Student: A histidine stands out in the loop near this target's N-terminus, beside a helical surface. The target is a KfrA N-terminal DNA-binding domain-containing protein from Rhodospirillales: MARHHDTIEILVTARHLEAQGIRPTTRMVRLALGGGSNAAIAQALAMAELTPLEELIRRRRDQLDLDIANARRALAELEAEQARLDELDDSLAALDKA

The starting design is a 90-residue minibinder: SSSRKELIKEIVELALEQFKEYREKIEKGEDEEYYRGEIRDFAWALLFMAEEDPELSKKVEEVLKNPSDDVLENLEKNVKLYEELKKKLE

The predicted pose of the binder on its target:
Amino acid sequence: MARHHDTIEILVTARHLEAQGIRPTTRMVRLALGGGSNAAIAQALAMAELTPLEELIRRRRDQLDLDIANARRALAELEAEQARLDELDDSLAALDKA
Amino acid sequence: SSSRKELIKEIVELALEQFKEYREKIEKGEDEEYYRGEIRDFAWALLFMAEEDPELSKKVEEVLKNPSDDVLENLEKNVKLYEELKKKLE
């Protein structure tokens, strides 16, 4: 199964290459990642020209915070349903003892 | 600026060409989880390219928040949005 490398991972890898004095071409980034799509890497490198990496990270964190909040709400709804079913089971058990 | 506009045009054209290959691979049933990730990342990138267009940005946000379980449907939504941006740059 091929491993997807998102834009932020690609750009962090490119930043590390630059710190080593290596020009972060699509080829060099793909080698450092151990694979990946040439098109996805080229798009990520172009995105760095439009938007600073630090801003991309900030926006990804904001989206993740929203996703986590939604997941927690969904989990709470499932747990409430479990509690309701437990109460019904107890009610049925009480009838058997009557 | 015209240099930002030209860079966006280039990225859009590269993406639309790449989506042709993704369509072929997805239709052959190859590695759906890999292409799901690629498609999501292309949609996320579009959000930054369309940030000055509130109507388009809202459409992109909807695609990111509510992806289909059908990977091909997600791809075609990306194609339509990228083509919409391309037309606005012409």

Tutor: Every structure and binding outcome here is inferred by computation, and none is measured. Replacements are in the binder, and the residues they touch are the target's.

Student: The first trial is D31F, where the loop aspartate grazes M1 and A2. Is it a downgrade?

Tutor: No, it is predicted to be a lateral move. F31 and the binder's Y34 both rest against M1, but covering the chain's tip seems to add little.

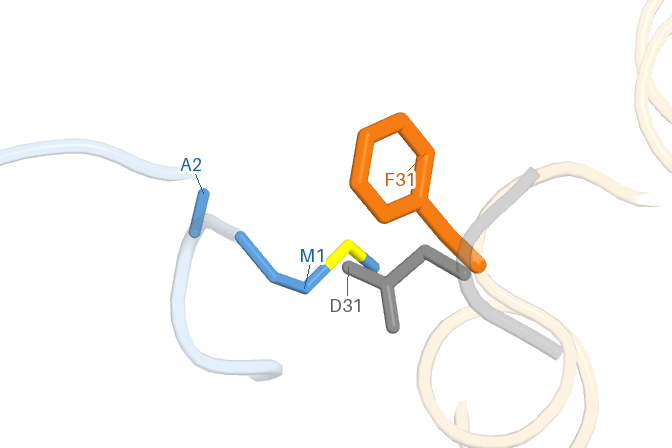
D31F beside target M1 and A2, with the old side chain gray, the new one orange and target residues blue. Each close-up shows one of several predicted models, with close polar atoms joined by dashes; a bond that most other predictions lack is treated as absent in the text.

Student: Which way does Q18W/D31W shift affinity? Q18 lies against A39, and D31 skims the N-terminus.

Tutor: Downward, by prediction, with no reliable binding arrangement. Since position 31 tolerates another aromatic, crowding by W18 is plausible, though unproven.

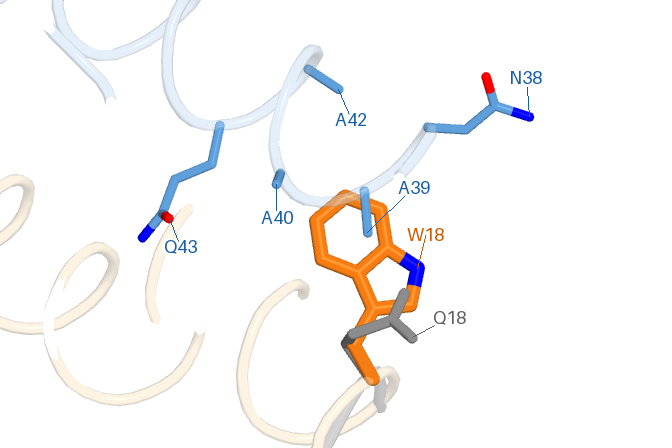
Q18W overlaid on the earlier pose, near target N38, A39 and Q43.

Student: D41, on the second helix, touches H4 and D6 and hydrogen bonds to T7, including its backbone. Is D41K bad news?

Tutor: Yes, binding is predicted to weaken, and the model cannot place the binder confidently. Lysine cannot accept hydrogen bonds as a carboxylate does, and its charge may be unwelcome near target R60.

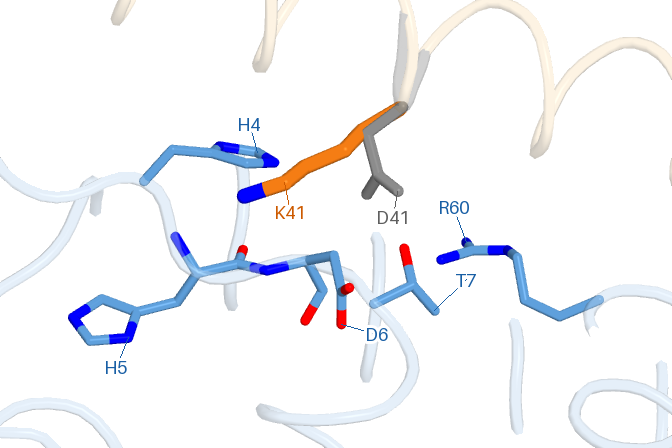
D41K overlaid on the earlier pose, near target H4, D6, T7 and R60.

Student: W44 covers T7, I8, L56 and R60, while Y82 hydrogen bonds to Q43. Is W44D/Y82Q a downgrade?

Tutor: Yes, a predicted downgrade, without a dependable pose. A small, charged aspartate probably cannot substitute for tryptophan's broad nonpolar face, although Y82Q may contribute.

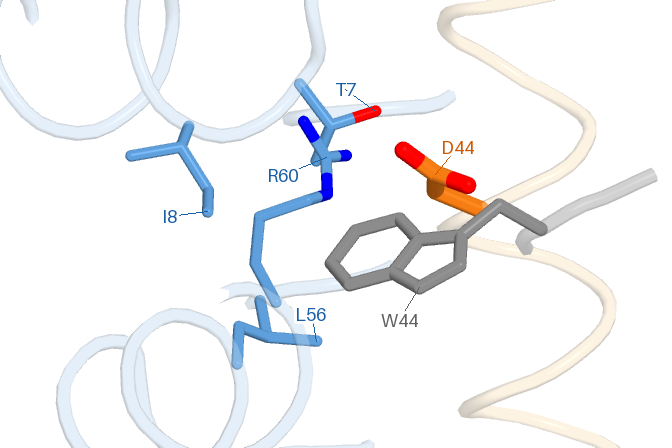
W44D overlaid on the earlier pose, near target T7, I8, L56 and R60.

Student: Y22 brushes S37, and F42 leans on Q43. Where does Y22R/F42H send affinity?

Tutor: Neither way, in the prediction. R22 stays marginal, and H42 hydrogen bonds to Q43. The binder's Q18 gains a bond to S37 while its E38 loses one to H4, so the changes may cancel.

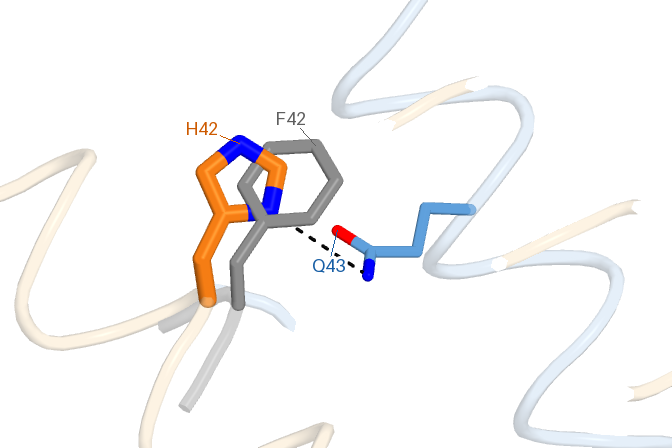
F42H beside target Q43.

Student: Y34 lies along A2, R3 and H4, and E38 hydrogen bonds to H4. Is Y34H/E38Y bad news?

Tutor: Neither good nor bad, as modelled. H34 bonds to the backbone of A2, and Y38 to that of R3 and H5. The binder's D41 trades its T7 bonds for one to H4, suggesting this loop can be held in several ways.

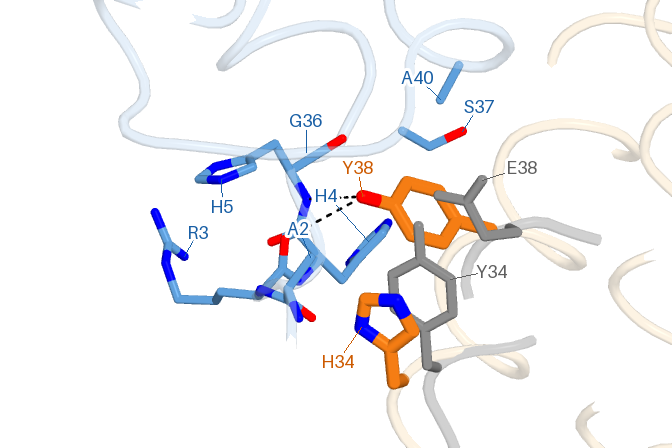
E38Y and Y34H near target A2, R3, H4, H5 and S37.

Student: Is F42M, which removes the ring against Q43, a downgrade?

Tutor: No, it is computed to be about level. M42 hardly reaches Q43, so that ring contact appears dispensable here.

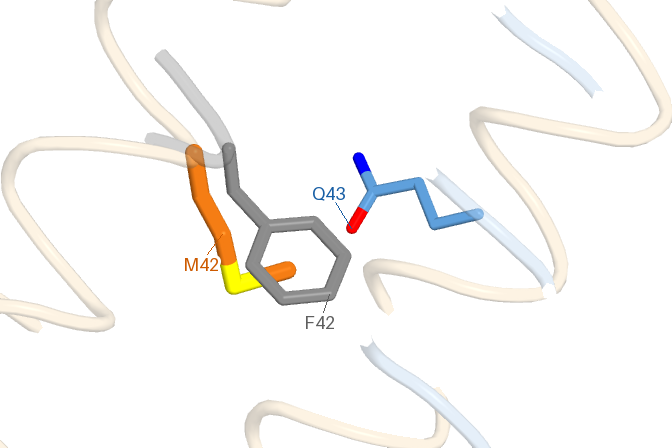
F42M beside target Q43.

Student: F48 sits against M47, T51, L56 and R59. Which way does F48E move affinity?

Tutor: Predicted affinity drops, and no convincing pose emerges. Although arginine is nearby, the patch is largely nonpolar, and burying a carboxylate there is probably costly.

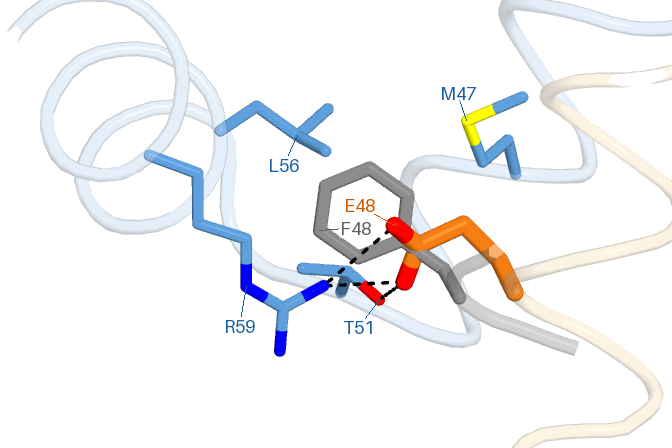
F48E near target M47, T51, L56 and R59.

Student: Is I11A/D31N/Y34M/F42Y bad news? I11 meets A46 and L50, D31 and Y34 meet the N-terminal loop, and F42 meets Q43.

Tutor: Yes, the prediction worsens and the placement is uncertain. The other positions have tolerated changes, so lost packing at 11 is a reasonable suspect, but it is not isolated.

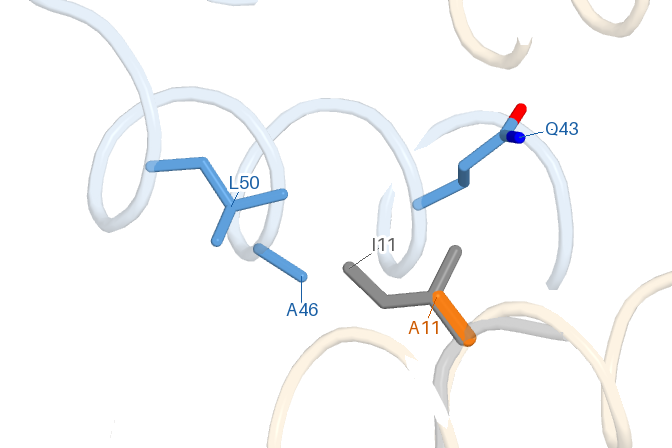
I11A overlaid on the earlier pose, near target Q43, A46 and L50.

Student: Is E38V a downgrade, given the glutamate's hydrogen bond to H4?

Tutor: No, a sideways step in the prediction. Valine still touches H4, so that bond seems optional.

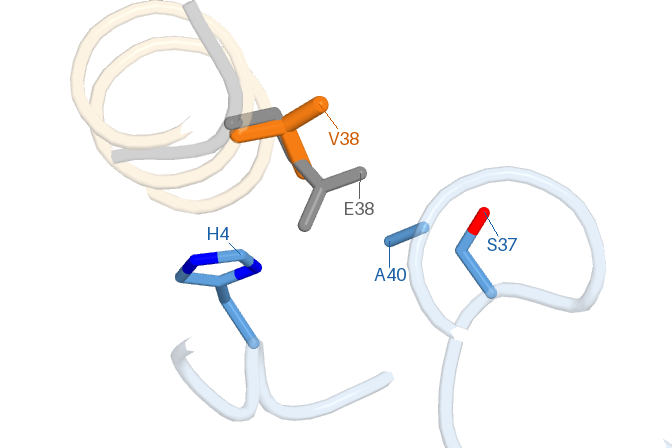
E38V near target H4, S37 and A40.

Student: Y34 and D41 flank H4, F42 touches Q43, and E51 forms a salt bridge with R59. Where does Y34R/D41N/F42W/E51M take affinity?

Tutor: Down, as computed, with no trustworthy pose. Losing acids and adding arginine may suit an arginine-bearing surface poorly, but the individual effects cannot be separated.

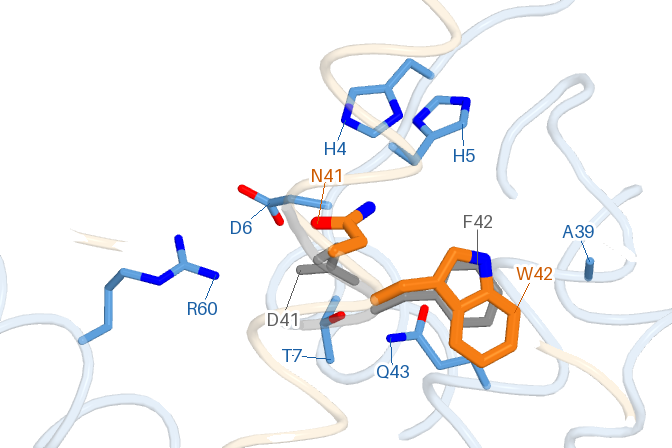
D41N and F42W near target H4, T7, Q43 and R60.

Student: L64, on the third helix, makes no lasting contact with the target. Is L64Q bad news?

Tutor: No, it is very good news: predicted binding improves greatly, and this becomes the current lead. Q64 has no lasting contact either. Elsewhere, the binder's I11 moves from L50 to M47, L14 reaches A42, and D41 gains a bond to H4, while a D41 bond to T7 and the Y82 bond to Q43 disappear. The helices may settle differently, but the contacts do not explain so large a gain.

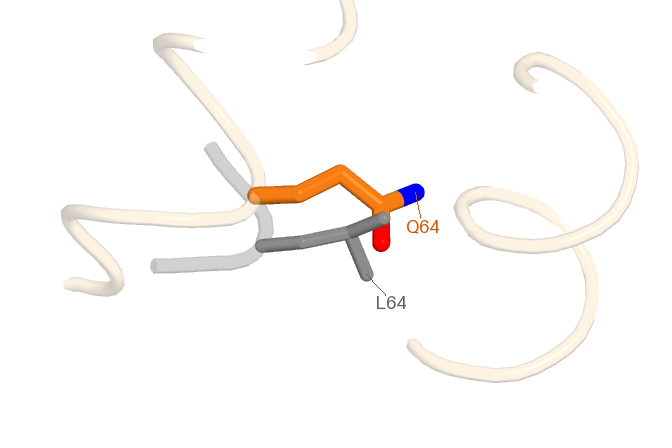
L64Q, with no target residue close enough to draw.

Student: G37 hydrogen bonds to H4 through its backbone. Is G37K a downgrade from the current lead?

Tutor: No, it is predicted to be roughly equal, so it is not kept. Lysine lies against H4 in a different binding pose, perhaps exchanging one hold for another.

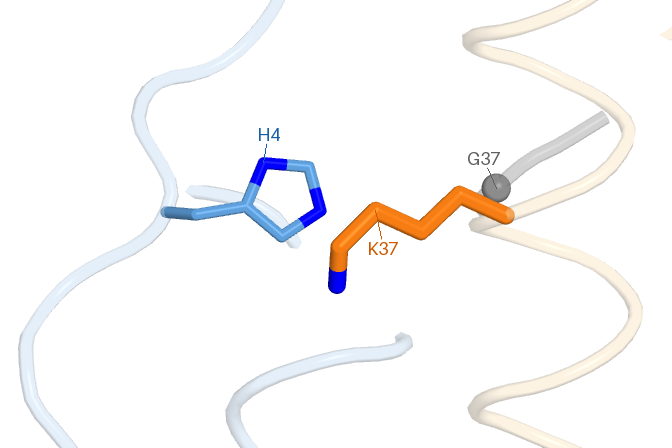
G37K beside target H4, with the old binder overlaid on the new pose.

Student: E38 now bonds to H4 and S37, R40 grazes H4, D41 bonds to H4 and the T7 backbone, and F42 touches Q43. Which way does E38F/R40Y/D41Q/F42Y shift affinity?

Tutor: Downward, the model says. Yet F38 covers H4, S37 and A40, Y42 keeps Q43, and Q41 bonds to H4, T7, A40 and Q43. Y40 only skims R60 and Q63. Neutral hydrogen bonds may not make up for the charge at 41, though the other replacements could matter.

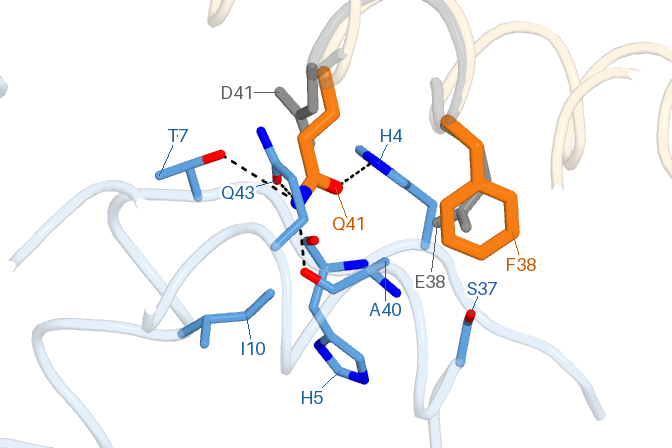
D41Q and E38F near target H4, T7, S37, A40 and Q43.

Student: L7 rests on E49 and L50, and D41 sits by H4, D6 and T7. Is L7F/D41E bad news?

Tutor: No, it is predicted good news and becomes the current lead. F7 adds contact with A46. The longer E41 bonds to T7 and its backbone and reaches R60 for a salt bridge, despite approaching the like-charged D6. Either replacement could supply the gain.

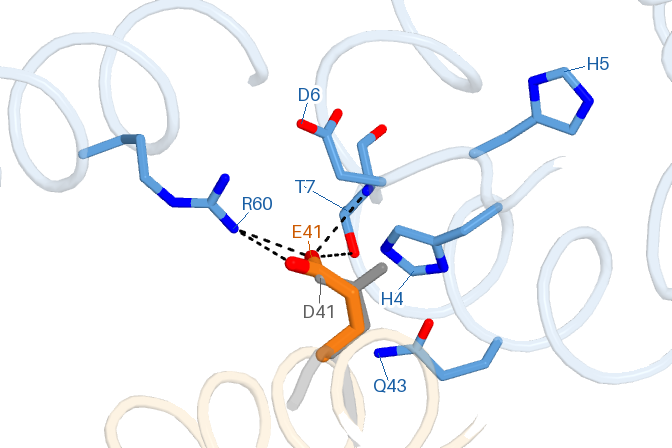
D41E near target H4, D6, T7 and R60.

Student: G37 now only grazes H4, A45 touches M47, and K59 and K65 lack steady contacts. Is G37K/A45G/K59L/K65R a downgrade?

Tutor: No, a predicted upgrade, and all four enter the current lead. K37 lies on H4, G45 brushes Q43 and M47, R65 brushes Q63 and L66, and L59 has no stable partner. Glycine may let the helices fit differently, but credit is unclear, especially since G37K alone is neutral in the earlier design.

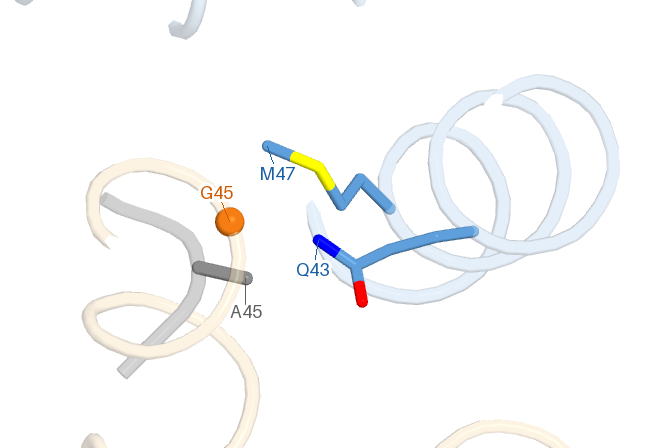
A45G beside target Q43 and M47.

Student: I11 covers A42, Q43 and A46, Q18 bonds to S37, F42 spans A39, A40 and Q43, and Y82 bonds to Q43. Where does I11T/Q18A/F42L/Y82F send affinity?

Tutor: Predicted affinity falls. T11 retains only Q43 and L42 only A39, while A18 and F82 lose touch. The smaller side chains probably leave this target helix less well held.

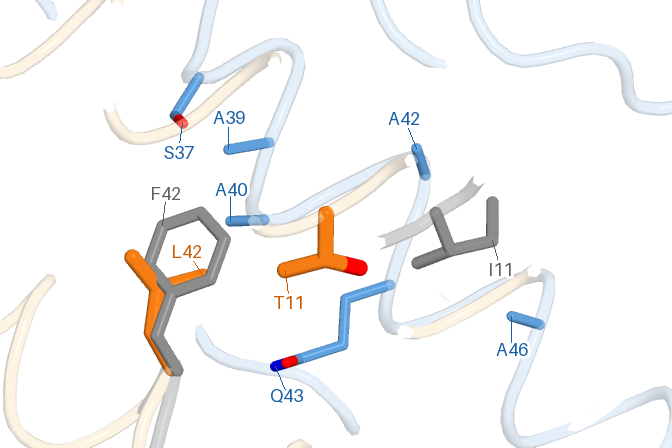
F42L and I11T near target A39, A42, Q43 and A46.

Student: F7 touches A46 and E49, K37 and E38 touch H4, and E41 links T7 and R60. Is F7L/K37H/E38L/E41L bad news?

Tutor: Yes, by prediction. L7 keeps those contacts and adds L50, H37 bonds to the H5 backbone, and L38 touches S37. L41 merely rests on D6 and A40, so losing the carboxylate's bonds is a likely contributor.

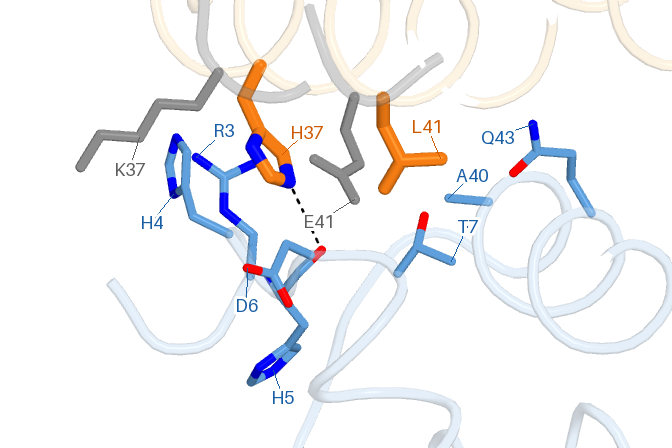
E41L and K37H near target H4, H5, D6, T7 and A40.

Student: Is F7L/E41D/G45A/L81K a downgrade? F7 and E41 hold those same contacts, G45 skims Q43 and M47, and L81 has no steady target partner.

Tutor: Yes, a large predicted downgrade. The pose changes: L7 only grazes R23 and E49, D41 moves to A39 and Q43, and A45 meets A42 and Q43. K81 still lacks a partner. Three replacements restore starting residues, which may fit poorly now, or lysine may disturb the binder's own fold.

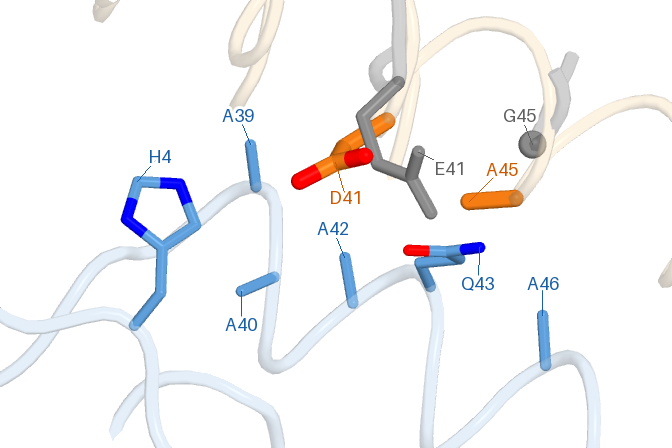
E41D and G45A near target A39, A42 and Q43, with the old binder overlaid on the new pose.

Student: Which design is best overall?

Tutor: The one carrying L7F/G37K/D41E/A45G/K59L/L64Q/K65R. It has a confidently modelled interface and is predicted to bind far better than the start: SSSRKEFIKEIVELALEQFKEYREKIEKGEDEEYYRKEIREFAWGLLFMAEEDPELSKLVEEVQRNPSDDVLENLEKNVKLYEELKKKLE

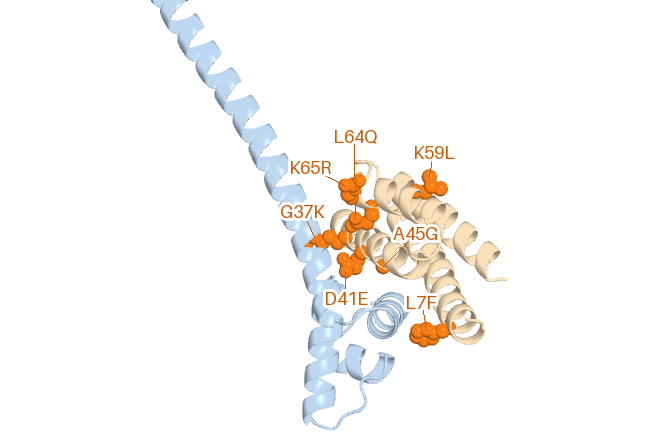
The final complex, with the target pale blue, the binder pale orange and side chains that differ from the start as orange spheres.

Student: What does this target want from a binder?

Tutor: The predictions favor an acid at binder position 41, with glutamate reaching both T7 and R60, and the aromatics W44 and F48 over target M47, L56 and R59. They favor hydrophobic bulk at 7 and 11 along the target helix around A46. The binder's Q18, E51 and Y82 supply polar contacts, though none is tested alone. Glutamine at 64 gives the clearest single gain, and in the final model it bonds to target Q63.

Binder positions 31, 34, 37, 38 and 42 tolerate some variety. The predictions argue against lysine at 41 or glutamate at 48 and, less directly, against neutralizing 41, putting an acid at 44 or shrinking 11.